Q: The target is ribosomal RNA small subunit methyltransferase G from Pelodictyon phaeoclathratiforme: MERMNDNVLTLQMLCAEQGMEIDLPTLQQLARYGDCLERWNHKINLISRKEDAPVIIKHIFHSLLITLYHSFREGEDVLDLGTGGGLPGIPLSLLFPRTRFLLVDATGKKIAACQAMITELGINNAIALHTRVEELKGVVFDTVLSRQVAPLDKLCSYSAPLLKAGGTLICLKGGNLENEIAAAMKSNKGQEGFPSKVELHPIHGISPFFSEKQIVIVHGKNSSANND

The starting binder is a nanobody: DVQLVESGGGLVQPGGSLRLSCAASGFISGIVVNGWFRQAPGKEREFIGAIRVKSGGTFYAVSVKGRFTISRDNSKNTLYLQMNSLRPEDTAVYYCAADIYDEDTDDLKTYWGQGTLVTVSS

Where does it sit?

A: In the model, its framework covers the target's strand residues L102 and L129 and the loop around K137. CDR2 lies by target T119 and I127, while CDR3 meets target H130 and the helix carrying G108, K109 and A112. Numbering is sequential along each chain, not an antibody scheme. All structures and binding effects here are inferred by computation, not observed.

Q: What does D107->S do in CDR3?

A: It underperforms the start by a wide margin in silico. Serine keeps the aspartate's packing on target K109 and its hydrogen bond to that backbone. Binder L108 loses target H130 but gains a backbone bond with target G108, so the contacts hardly explain the drop.

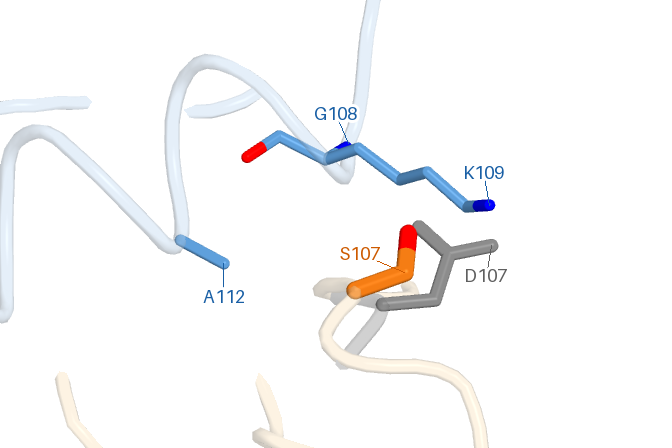
D107->S near target G108, K109 and A112, with the old side chain gray, the new one orange and target residues blue. Throughout, dashed lines are the polar contacts of just the one model drawn; only those that persist from model to model count as bonds in the text.

Q: And L108->V, next door?

A: This variant outperforms the start and becomes the current lead. Valine keeps the leucine's contacts with target G108, A112 and H130, gives up I111, and adds a backbone-to-backbone hydrogen bond with G108. A shorter side chain may let the loop settle against the helix.

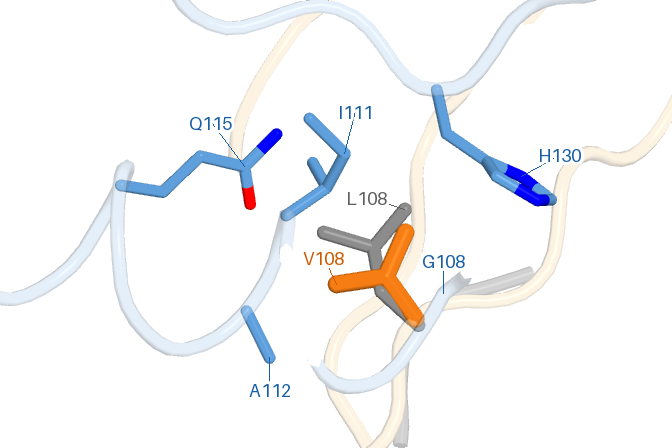
L108->V among target G108, I111, A112 and H130.

Q: How about D106->M?

A: It ties with the current lead and is not kept. Aspartate rests against target W40 and forms a salt bridge with K43, whereas methionine packs against both, perhaps offsetting the lost charge pair.

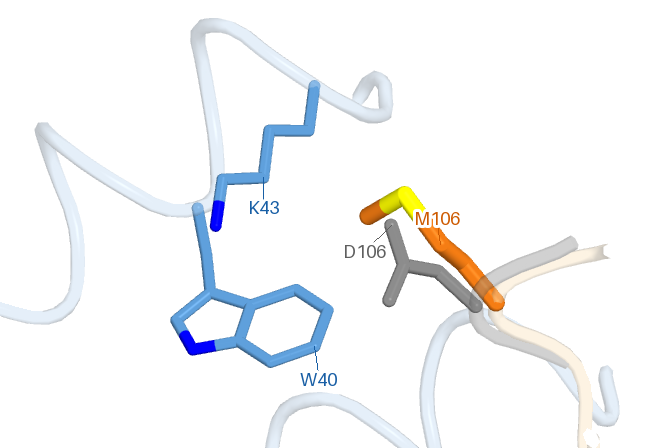
D106->M beside target W40 and K43.

Q: What happens with V108->Y?

A: The variant underperforms heavily. Valine fits against target G108, A112 and H130, but the tyrosine variant cannot be placed reliably, leaving no contacts to interpret.

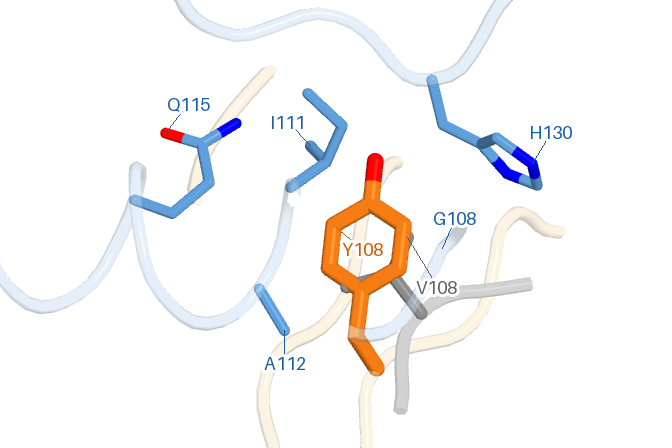
V108->Y near target G108, A112 and H130.

Q: What about R52->N in CDR2?

A: It outperforms in silico and takes over as the current lead. Arginine hydrogen-bonds to target T119 and the I123 backbone and lies against I127, while asparagine only grazes I118 and I127. Elsewhere, binder R45 and F47 lose their bonds to target E135, and binder E46 and F47 engage target K137. The benefit may come from that framework shift, since the local contacts do not explain it.

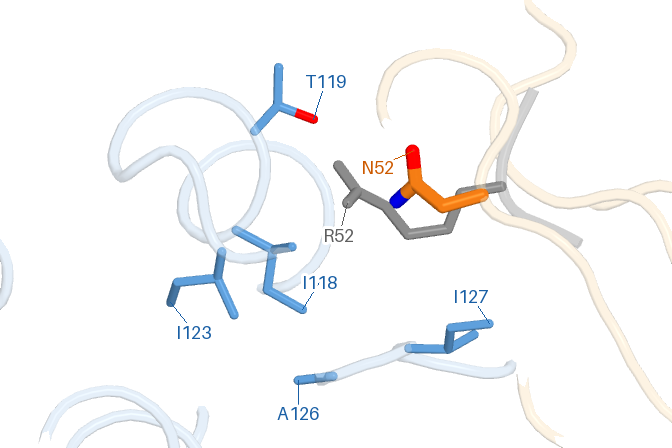
R52->N near target I118, T119, I123 and I127.

Q: And V32->Y in CDR1 together with F59->V in CDR2?

A: The pair greatly underperforms. Either residue at binder position 32 touches target Q115. Binder F59 spans target D77, R100, F101, L102, I127 and F141, but valine reaches only L102 and I127. That lost coverage is the likelier cause, though neither swap is isolated.

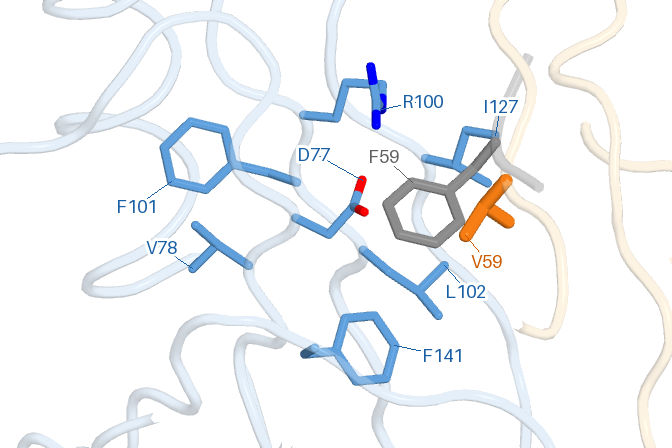
F59->V with target D77, R100, L102, I127 and F141.

Q: How does V108->Y fare on the lead carrying N52?

A: Again it underperforms by a large margin. Tyrosine packs against target G108, I111, A112 and H130 but lacks valine's backbone bond, and binder D99 loses its hydrogen bonds to target Q115 and H130. The bulky ring may displace CDR3, outweighing new polar contacts elsewhere.

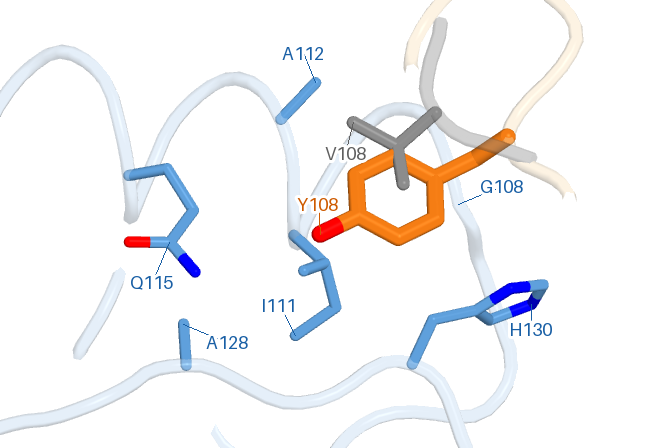
V108->Y among target G108, I111, Q115 and H130.

Q: And D107->S on this lead?

A: This time it comes out level, so the lead stands. Serine preserves the contacts with target K109, binder V108 gains target I111, and binder T105 loses its bond to target K109. The same swap can fare differently in a different background.

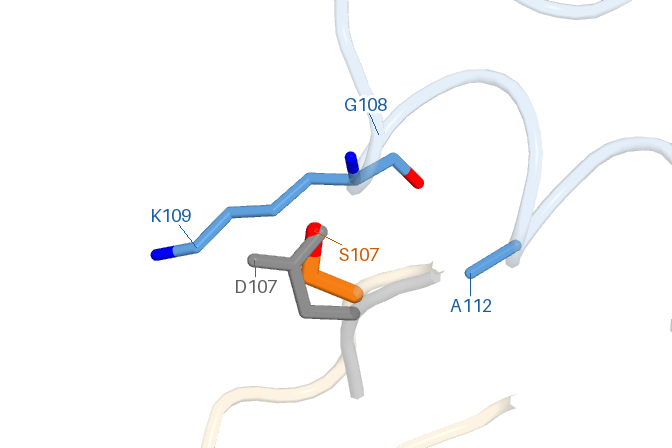
D107->S beside target G108, K109 and A112.

Q: What does the charge reversal K54->E do?

A: It makes no appreciable difference and is dropped. Both side chains lean on target T119 without a salt bridge, suggesting that charge matters little at this CDR2 position.

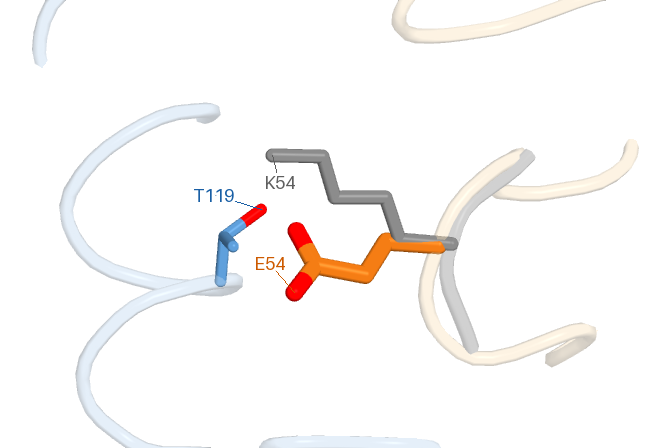
K54->E next to target T119.

Q: How does F59->L do?

A: It sharply underperforms the current lead. Of the ring's broad patch, leucine retains only target L102, and binder F47 loses its backbone bond with target K137. Being hydrophobic is apparently not enough here.

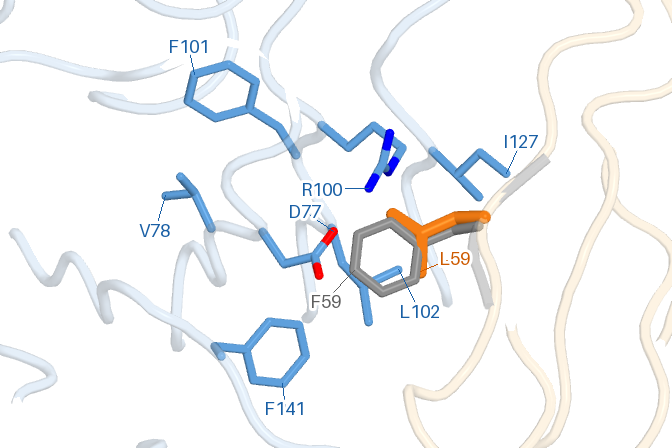
F59->L with target R100, F101, L102 and F141.

Q: And F59->R?

A: This swap also underperforms severely in silico. Arginine forms a salt bridge with target D77 and still reaches L102, I127 and F141, but loses R100 and F101. Binder F47 again loses its bond to target K137. A charge pair seems a poor substitute for a flat aromatic face.

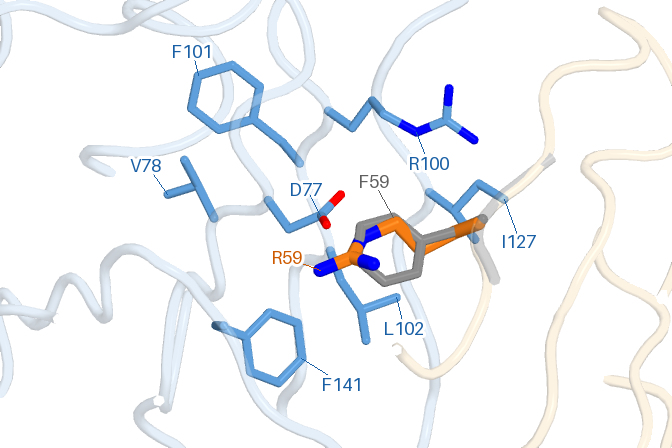
F59->R with target D77, R100, L102 and F141.

Q: What about K54->S?

A: The result is a tie, and lysine stays. Serine trades packing against target T119 for a hydrogen bond to it, with no evident advantage.

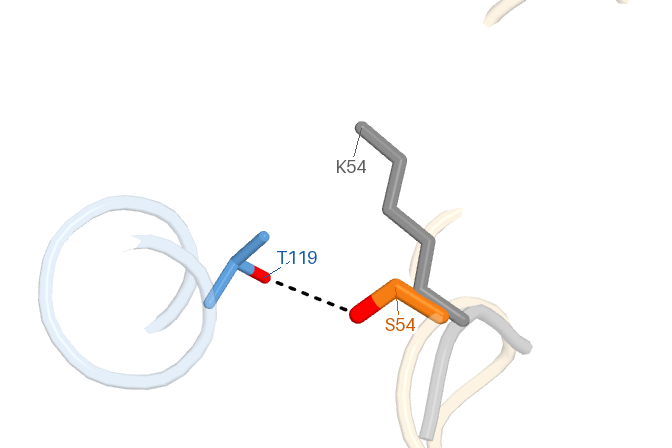
K54->S next to target T119.

Q: What comes of combining S55->L with D107->S?

A: Together they outperform the current lead, and both carry forward. Binder S55 only brushes target I123 and N124, whereas leucine nestles against I118, T119, G122 and I123 at the end of the helix. Binder N52 gains a hydrogen bond to target T119, and binder S107 holds on to target K109. Since D107->S alone is neutral on the same lead, leucine's added packing probably supplies the gain.

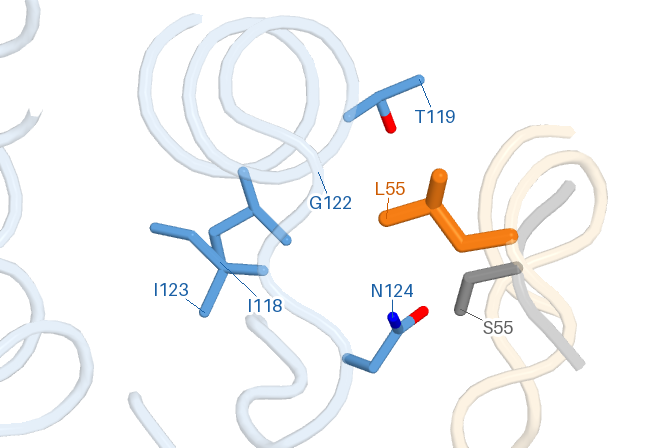
S55->L among target I118, T119, G122 and I123.

Q: And L55->T with V108->Q?

A: That variant underperforms in silico. Of leucine's partners, threonine keeps only target G122. Glutamine retains the backbone bond with target G108 and adds a hydrogen bond with H130, but no longer packs against either. Binder D99 and T110 also lose hydrogen bonding to the target. Either swap, or both, could be responsible.

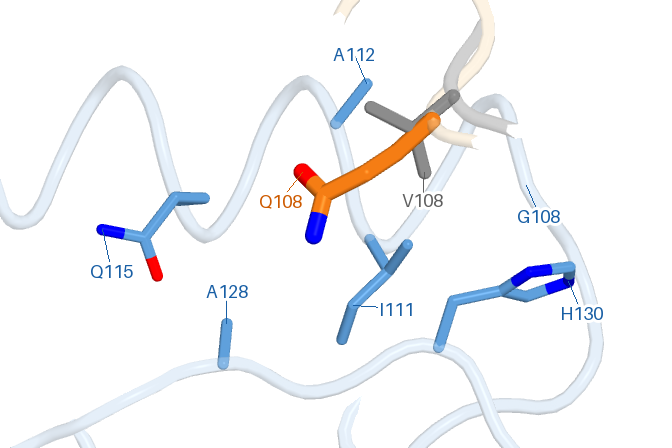
V108->Q near target G108, I111, A112 and H130.

Q: What does D106->N do?

A: It performs on a par with the current lead, which stays. The salt bridge with target K43 gives way to glancing contacts around W40, K43 and I44, so that charge pair looks dispensable.

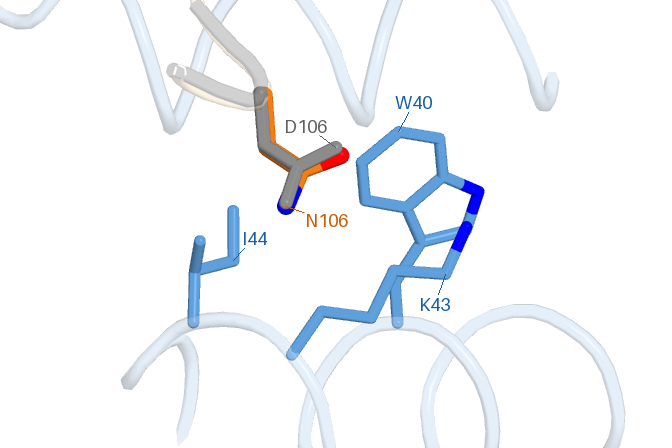
D106->N beside target W40, K43 and I44.

Q: Which design is best overall?

A: The one carrying R52->N, S55->L, D107->S and L108->V, which far outperforms the start in silico and has a confidently predicted interface: DVQLVESGGGLVQPGGSLRLSCAASGFISGIVVNGWFRQAPGKEREFIGAINVKLGGTFYAVSVKGRFTISRDNSKNTLYLQMNSLRPEDTAVYYCAADIYDEDTDSVKTYWGQGTLVTVSS

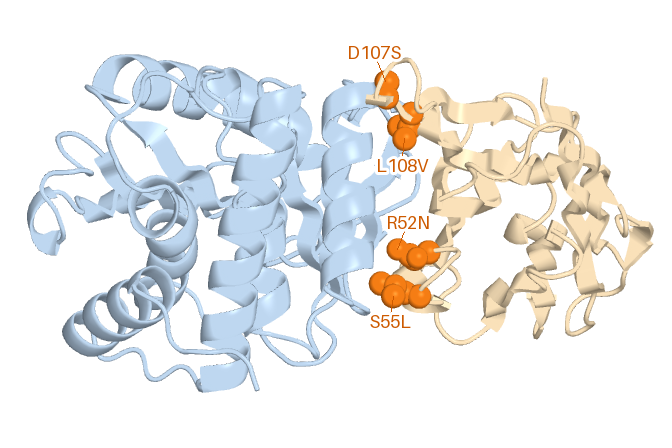
The final complex, with the target pale blue, the binder pale orange and side chains that differ from the start as orange spheres.

Q: So what does this target want from a binder?

A: The predictions favor phenylalanine at binder position 59, spread over the patch around target L102, and leucine at 55, against target I118 and I123. At binder position 108 they favor a compact hydrophobic valine, with its backbone bonded to target G108, and at 52 they prefer asparagine to arginine.

Binder F47 packs around target L129 and L136, and binder D99 and T110 hydrogen-bond to target H130, though no swap tests these. Binder positions 54 and 106 tolerate changes of charge, while serine at 107 depends on its background. For predicted binding, the things to avoid are a bulky tyrosine at binder position 108 and an aliphatic or charged replacement for the ring at 59.